# Fitting a minibinder to a ribosomal subunit interface protein

How does a helical binder settle on a surface where hydrophobic side chains lie among charges of both signs? This site, on a ribosomal subunit interface protein from unclassified Planctomycetota, presents leucine, isoleucine and histidine on its strands, mixed with acids and arginines and flanked by a helix bearing more arginines. Covering nonpolar groups is generally favorable, but taking water away from charged ones has a cost.

The structures are predictions, and the binding changes reflect a computer model's assessment of them rather than measurements.

Target sequence: MQIEVTARHESITTDMRDRAAEKARHLLKYYDRIQSIRVVLNKGGDGFSCEMIADLEHSGDLLAHTAGHNMRAVIDQTEERLERQLLDHKKRTRHRKGRGPNPHQPTRT

Starting minibinder, 76 residues: MSLLDLIDKYIRQFEDNDDISNAFARLYYYIRQGDARKVRASARRAARKYAGNPLFARKLREILRRYRRERRRRRQ

A model of the two together, with the target as the first chain:
């Protein structure tokens, strides 16, 4: 699995890129059939934005995109949205029902 | 305001609705990539899934109207 982080603006720091890569890597614990994750960090409109694209084996792409004033919060929100989509995708594909007996709800914490 | 900025604004307006916000996020991505086929496919899918939300339907139509207009200009 490959993770690529692209910064489209000079104001995107190394710390922001490192956090984005770390959060993207965490997605593997929710779905193991991810071929790649591409993260695009940008500054536009009136703040920062983060876009994450997960390329899944023959299932098409899943993606999330958020924007806001705080890049760390934006990165975290983007990852959380993509995580929710991955969990939903896993349920629809019925690969193994790996997390089925454990009623895990991310919003409980 | 550019088309991508407009879509980004809509993503923020629907931040409490992951499904709708993500539908706009797909359009943003495919428009930026220049993949007209995927723009059309994702728009059709979103229109079918979220037809019951009139605010979404209106904003989707505005995006597509502007997208088609900008494509015609670039073909000159």
């Amino acid at each position: 699995m490959q993770i690529e982080v692209t910064a489209r603006h000079e104001s995107i720091t190394t710390d922001m890129r490192d956090r984005a890569a770390e959060k993207a890597r965490h997605l593997l614990k929710y779905y193991d059939r991810i071929q790649s994750i591409r993260v695009v960090l940008n500054k536009g409109g009136d703040g920062f934005s983060c876009e994450m694209i997960a390329d899944l084996e023959h299932s098409g792409d899943l993606l999330a995109h958020t924007a806001g004033h705080n890049m760390r919060a934006v990165i975290d929100q983007t990852e959380e949205r993509l995580e929710r989509q991955l969990l939903d995708h896993k349920k629809r594909t019925r690969h193994r029902k790996g997390r089925g007996p454990n009623p895990h709800q991310p919003t409980r914490t | 305001m550019s088309l991508l900025d407009l879509i980004d604004k809509y993503i923020r307006q629907f931040e409490d609705n992951d499904d709708i916000s993500n539908a706009f996020a797909r359009l943003y991505y495919y428009i930026r990539q220049g993949d007209a086929r995927k723009v059309r496919a994702s728009a059709r899918r979103a229109a079918r899934k979220y037809a019951g939300n009139p605010l979404f339907a209106r904003k989707l139509r505005e995006i597509l109207r502007r997208y088609r207009r900008e494509r015609r200009r670039r073909r000159q």

Each candidate is made from, and compared with, the best design so far, called the parent sequence. Residues belong to the binder unless marked as the target's.

## Candidate 1

Problem: What do Y29W and R32N, both in helix 2, do together?

Solution: Predicted binding is reduced. In the parent sequence, Y29 hydrogen-bonds to target R38 and rests against target I53 and L63, while R32 forms a salt bridge with target E51 near target R8. The variant cannot be placed reliably, so the effects of the larger ring and the missing charge remain unresolved.

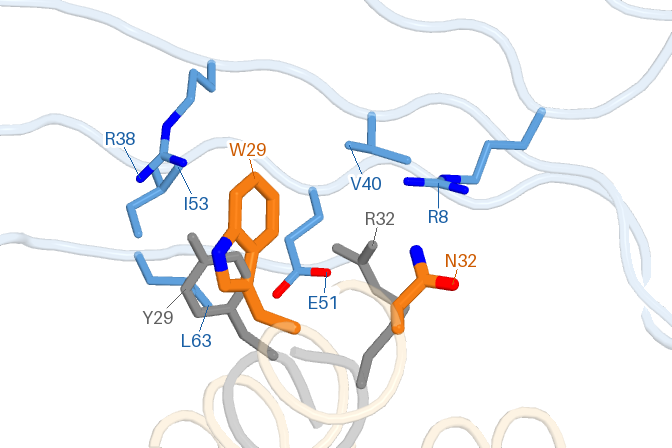
Y29W and R32N near target R8, R38, E51, I53 and L63, with old side chains gray, new ones orange and target residues blue. Each close-up shows one of several predicted models, with close polar atoms joined by dashes; the text follows the consensus of the predictions, so the two can differ.

## Candidate 2

Problem: How does R12Q in helix 1 fare with S42A in helix 3?

Solution: Predicted binding is greatly improved, and both substitutions enter the parent sequence. Glutamine gives up arginine's salt bridge to target D46 but still lies against target A67, suggesting that this ion pair is dispensable. Position 42 has no steady target contact before or after, though alanine generally favors helices. The contacts do not explain the gain, and neither substitution can be credited alone.

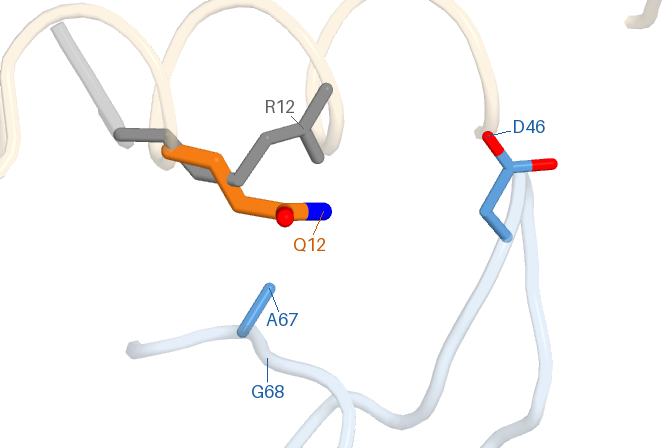
R12Q beside target D46, A67 and G68.

## Candidate 3

Problem: What follows from D8G and I11L in helix 1?

Solution: The modelled interaction gets much weaker. D8 hydrogen-bonds to target H65 and contacts target A67, and I11 leans on the same histidine. No dependable arrangement emerges for the variant. Glycine removes a side chain and may loosen the helix, while leucine branches differently from isoleucine; either could matter.

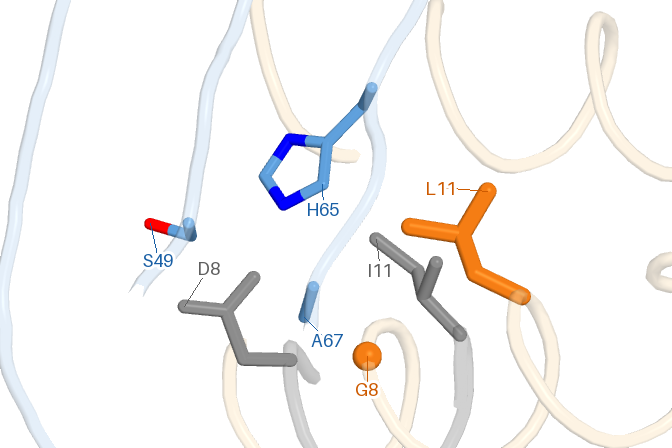
D8G and I11L with target S49, H65 and A67.

## Candidate 4

Problem: How does helix 2 respond to A25W with R32M?

Solution: This candidate is far inferior by the score, and its placement is uncertain. The small A25 sits against target H65, where tryptophan may not fit. Methionine also lacks the charge that pairs R32 with target E51.

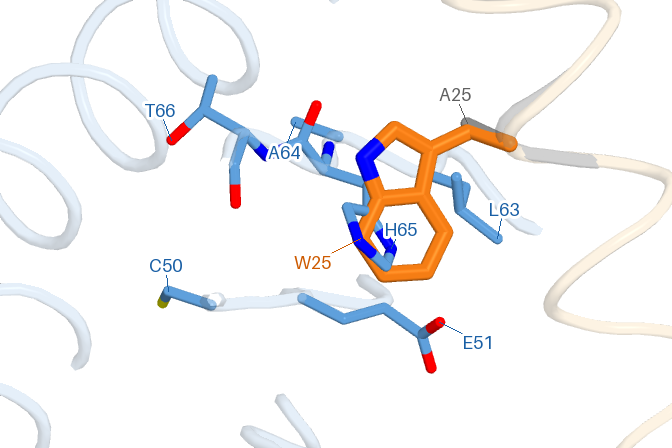
A25W, laid onto the earlier design's pose, among target E51, L63 and H65.

## Candidate 5

Problem: What happens with I11Y in helix 1 and Y29R in helix 2?

Solution: The pair is predicted to be strongly deleterious. In the parent sequence, I11 meets target H65 and Y29 covers target I53 and L63. The new contacts cannot be trusted, but a bulky ring at position 11 could crowd the histidine, and arginine's charge may suit the hydrophobic patch poorly.

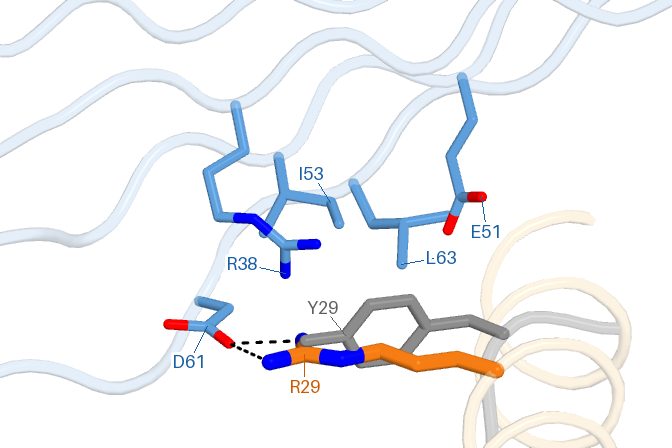
Y29R near target R38, E51, I53, D61 and L63.

## Candidate 6

Problem: What is the effect of R26V alone, in helix 2?

Solution: Predicted binding is sharply reduced, with no reliable docking. R26 only grazes target D61 and L63, so its contacts hardly explain so large a loss. Attraction to the aspartate may matter, or the beta-branched valine may destabilize the helix.

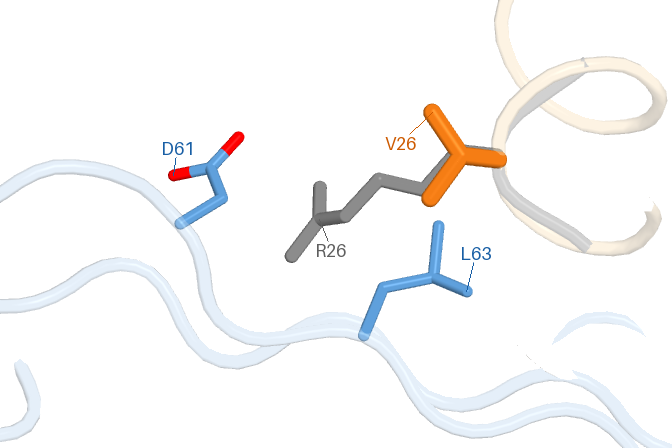
R26V, superimposed on the earlier design's pose, beside target D61 and L63.

## Candidate 7

Problem: How do Q12M in helix 1 and N22V in helix 2 perform?

Solution: The modelled interaction becomes far weaker. Methionine keeps glutamine's contact with target A67 and adds target G68. N22 brushes target L63 and Q85, whereas valine brushes only the latter. These small shifts leave the loss unexplained, although both substitutions replace an amide with a nonpolar group.

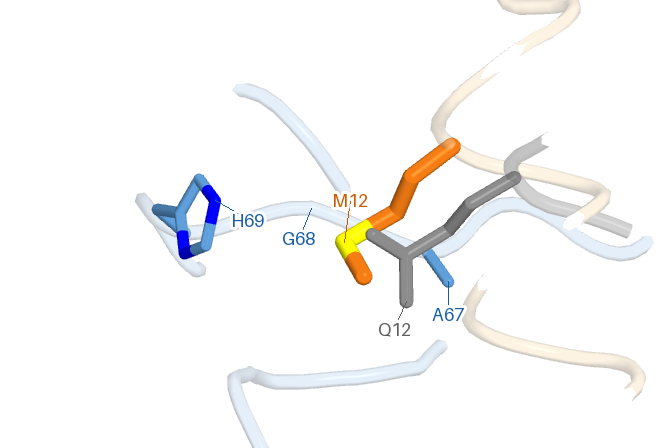
Q12M alongside target A67, G68 and H69.

## Candidate 8

Problem: What does R32Y, in helix 2, do by itself?

Solution: It is predicted to be highly deleterious. Tyrosine lies against target R8 and V40, removing the like-charge encounter with that arginine but also the salt bridge to target E51. Elsewhere, N22 gains a hydrogen bond to target Q85, and R26 gains a salt bridge to target D61 and packing against target L63. However, E15 loses its backbone hydrogen bond to target R81, and Y29 loses its packing against target L63. The R32 salt bridge may therefore help position the whole interface.

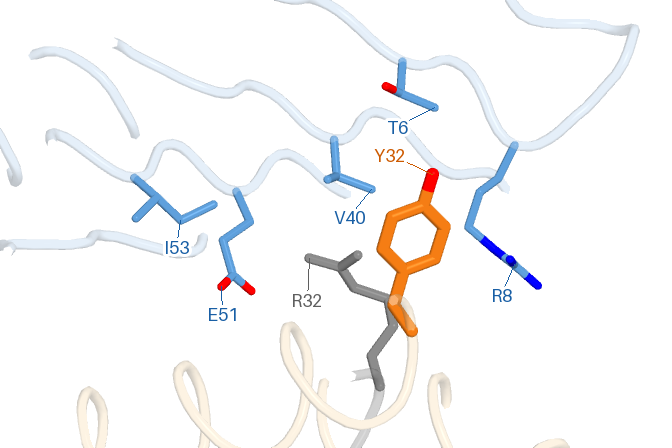
R32Y among target R8, V40, E51 and I53.

## Candidate 9

Problem: What comes of combining I20A and R32S in helix 2?

Solution: Predicted binding is greatly reduced, and the bound geometry is unclear. Serine cannot reproduce the salt bridge from R32 to target E51. I20 has no lasting contact with the target, but shortening it could disturb the binder's own fold.

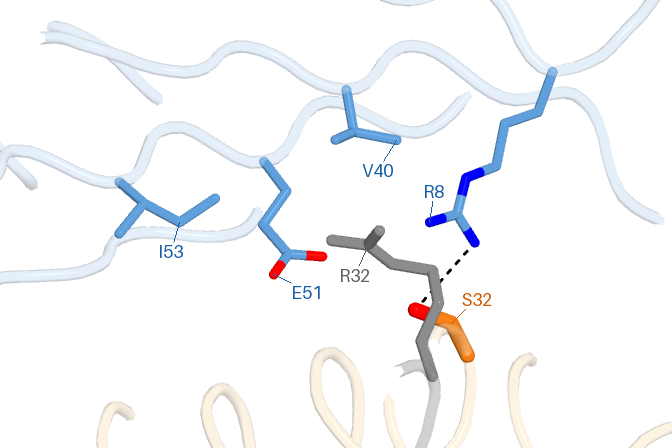
R32S with target R8, V40, E51 and I53.

## Candidate 10

Problem: How does R32S fare alongside Q12R, which restores the starting residue in helix 1?

Solution: The result is far inferior by the score. In the parent sequence, Q12 contacts target A67 and R32 pairs with target E51. Without a trustworthy complex, it is unknown whether R12 regains its salt bridge to target D46. Both serine variants lose, consistent with a need for R32, though neither isolates that substitution.

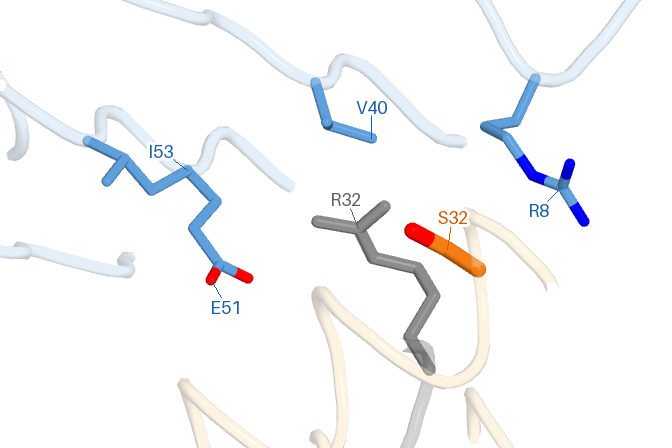
R32S in the vicinity of target R8, V40, E51 and I53.

## Candidate 11

Problem: What do E15Y, in the loop after helix 1, and S21E, in helix 2, bring?

Solution: The modelled interaction weakens greatly. E15 makes a backbone hydrogen bond to target R81, which S21 lightly touches. Glutamate at position 21 might seem a natural partner for arginine, yet no convincing complex results. Burying its charge could be costly, or tyrosine could disturb the loop.

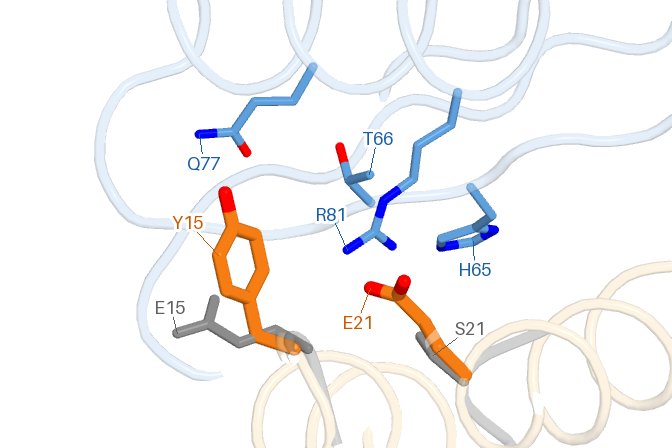
S21E and E15Y, laid onto the earlier design's pose, near target H65, T66, Q77 and R81.

## Candidate 12

Problem: What is the outcome of A25L with R32M in helix 2?

Solution: Predicted binding is again much reduced, with no settled placement. Leucine is smaller than tryptophan but may still crowd target H65, where A25 rests. Because this candidate shares R32M with candidate 4, losing the salt bridge to target E51 could also explain both results.

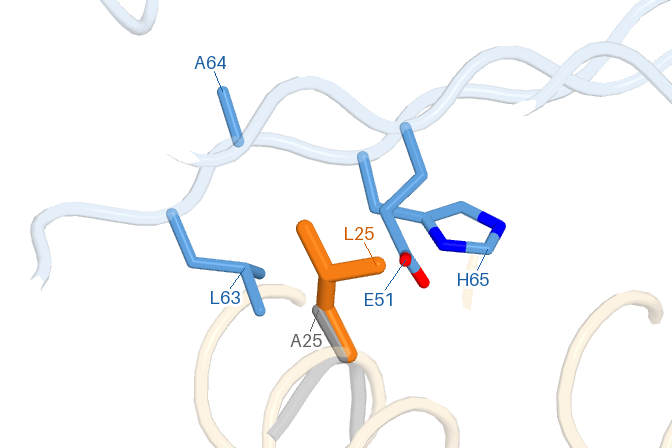
A25L, overlaid on the earlier design's pose, with target E51, L63, A64 and H65.

## Candidate 13

Problem: How do the adjacent helix 2 substitutions A25Q and R26I fare?

Solution: They are predicted to be severely deleterious. A longer, polar side chain replaces the methyl group against target H65, and a beta-branched one replaces the arginine near target D61 and L63. The new contacts are uncertain, but the resemblance to R26V suggests that position 25 need not be the cause.

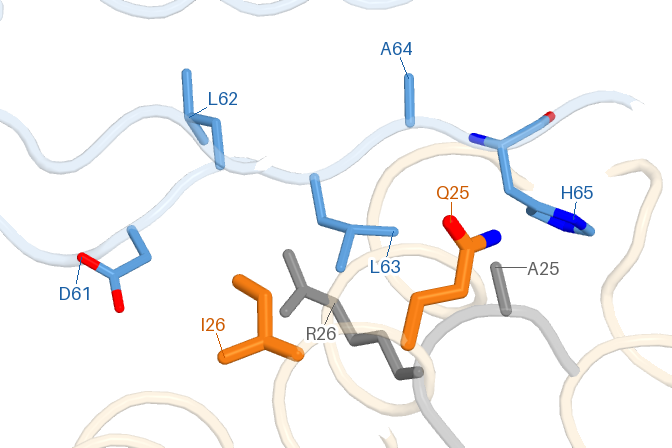
A25Q and R26I along target D61 through H65.

## Candidate 14

Problem: What happens when helix 2 carries N22T and R32L?

Solution: This candidate is far inferior by the score and cannot be docked with confidence. N22 only skims target L63 and Q85, whereas R32 supplies a charge for target E51 that leucine lacks. That loss is a plausible cause, although threonine may also suit the helix poorly.

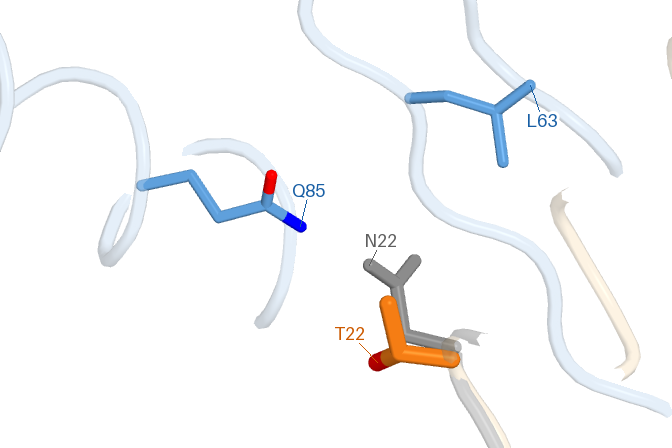
N22T, placed on the earlier design's pose, near target L63 and Q85.

## Candidate 15

Problem: What results from D8N in helix 1 and E15N in the loop?

Solution: Predicted binding is improved, and both substitutions join the parent sequence. N8 retains the hydrogen bond to target H65 and the contact with target A67, while N15 retains the backbone hydrogen bond to target R81. Unchanged contacts cannot explain the gain. Neutral amides may make the same interactions at a lower cost of shedding water, but their separate contributions are unknown.

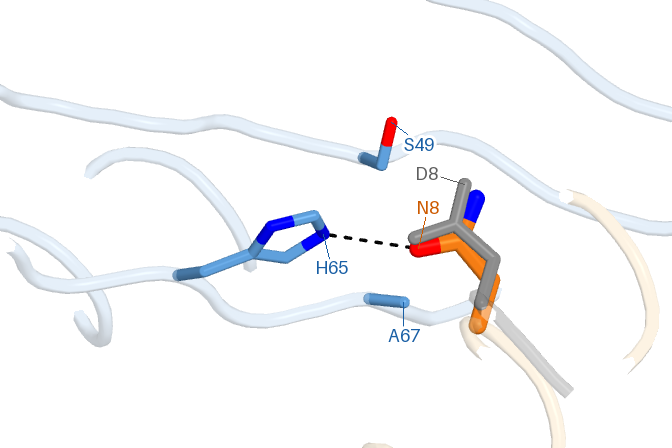
D8N beside target S49, H65 and A67.

## Candidate 16

Problem: How do I11V in helix 1 and Y29Q in helix 2 compare with the parent sequence?

Solution: The modelled interaction gets weaker. I11 contacts target H65 and T66, but valine reaches only the histidine. Y29 covers target I53 and L63, whereas glutamine merely grazes them and target E51. A25 gains contact with target L63, and Y28 gains a hydrogen bond to target S49 and contact with target E51. These additions apparently do not repay the lost packing.

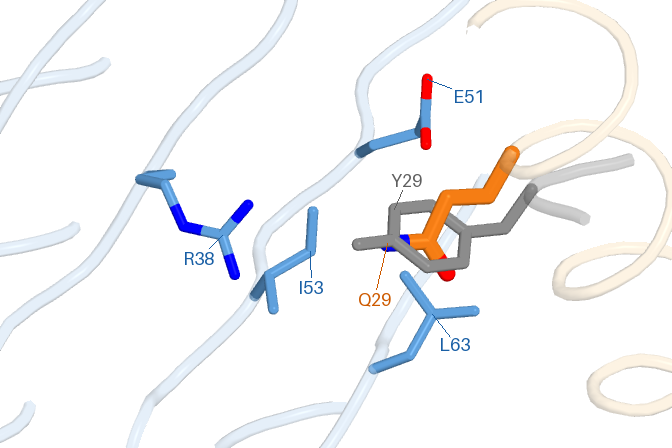
Y29Q with target R38, E51, I53 and L63.

## Candidate 17

Problem: What follows from N15V in the loop and Y28W in helix 2?

Solution: Predicted binding is steeply reduced. N15 provides the backbone hydrogen bond to target R81, and Y28 lies against target H65. The variant has no reliable bound structure. Valine may restrict the loop's shape, or tryptophan may be too large beside the histidine.

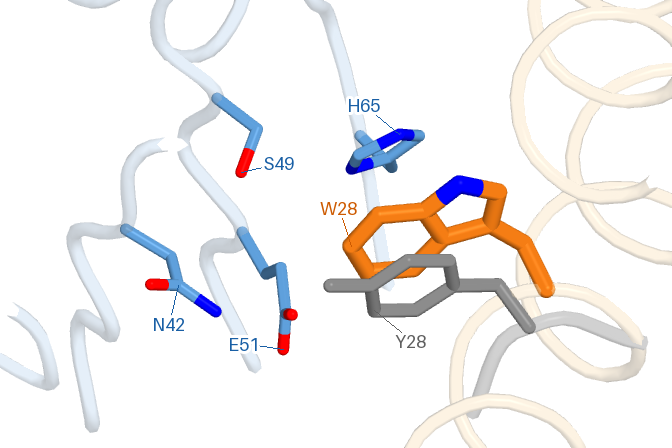
Y28W among target N42, S49, E51 and H65.

## Candidate 18

Problem: What does S21V alone do in helix 2?

Solution: It is predicted to be beneficial and is carried forward. Serine makes only glancing contact with target R81, whereas valine packs against it. D18 gives up its own packing on that arginine but keeps the salt bridge. Arginine has a hydrocarbon stem beneath its charged tip, which may explain why a compact nonpolar neighbor suits it.

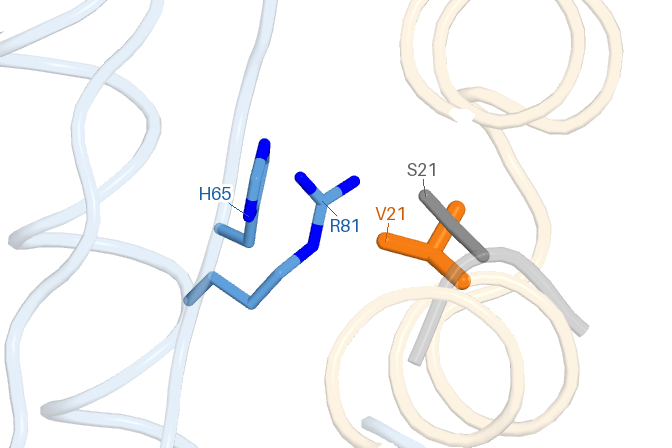
S21V next to target H65 and R81.

## The resulting design

Candidate 18 is the best overall and is far superior to the start by the score. It carries D8N, R12Q, E15N, S21V and S42A, and its interface is predicted with confidence.

Final sequence: MSLLDLINKYIQQFNDNDDIVNAFARLYYYIRQGDARKVRAAARRAARKYAGNPLFARKLREILRRYRRERRRRRQ

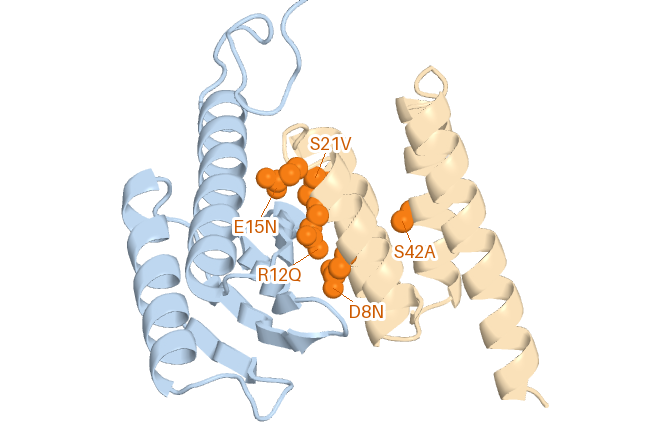
The final complex, with the target pale blue, the binder pale orange and side chains that differ from the start as orange spheres.

## What this target wants from a binder

The predictions favor close packing around target H65, supplied by I11, a small A25 and an aromatic Y28, with a hydrogen bond from N8. Beside this cluster, the ring of Y29 covers target I53 and L63. In helix 1, Q12 lies against target A67 and G68, and D5 hydrogen-bonds to the backbone of target G45.

Around that center, the favored design pairs charges selectively: R32 with target E51, R26 with target D61, and D18 with target R81 and R84. Target R81 also takes nonpolar packing from V21 and a backbone hydrogen bond from N15. Neutral amides are favored at positions 8, 12 and 15, although that evidence comes from paired substitutions.

The predictions argue most directly against replacing R26 or R32, since every candidate that does so loses, including a single substitution at each. More tentatively, they disfavor enlarging A25 or exchanging I11, Y28 or Y29. Extra contacts alone are a poor guide here, because several candidates gain them while predicted binding falls.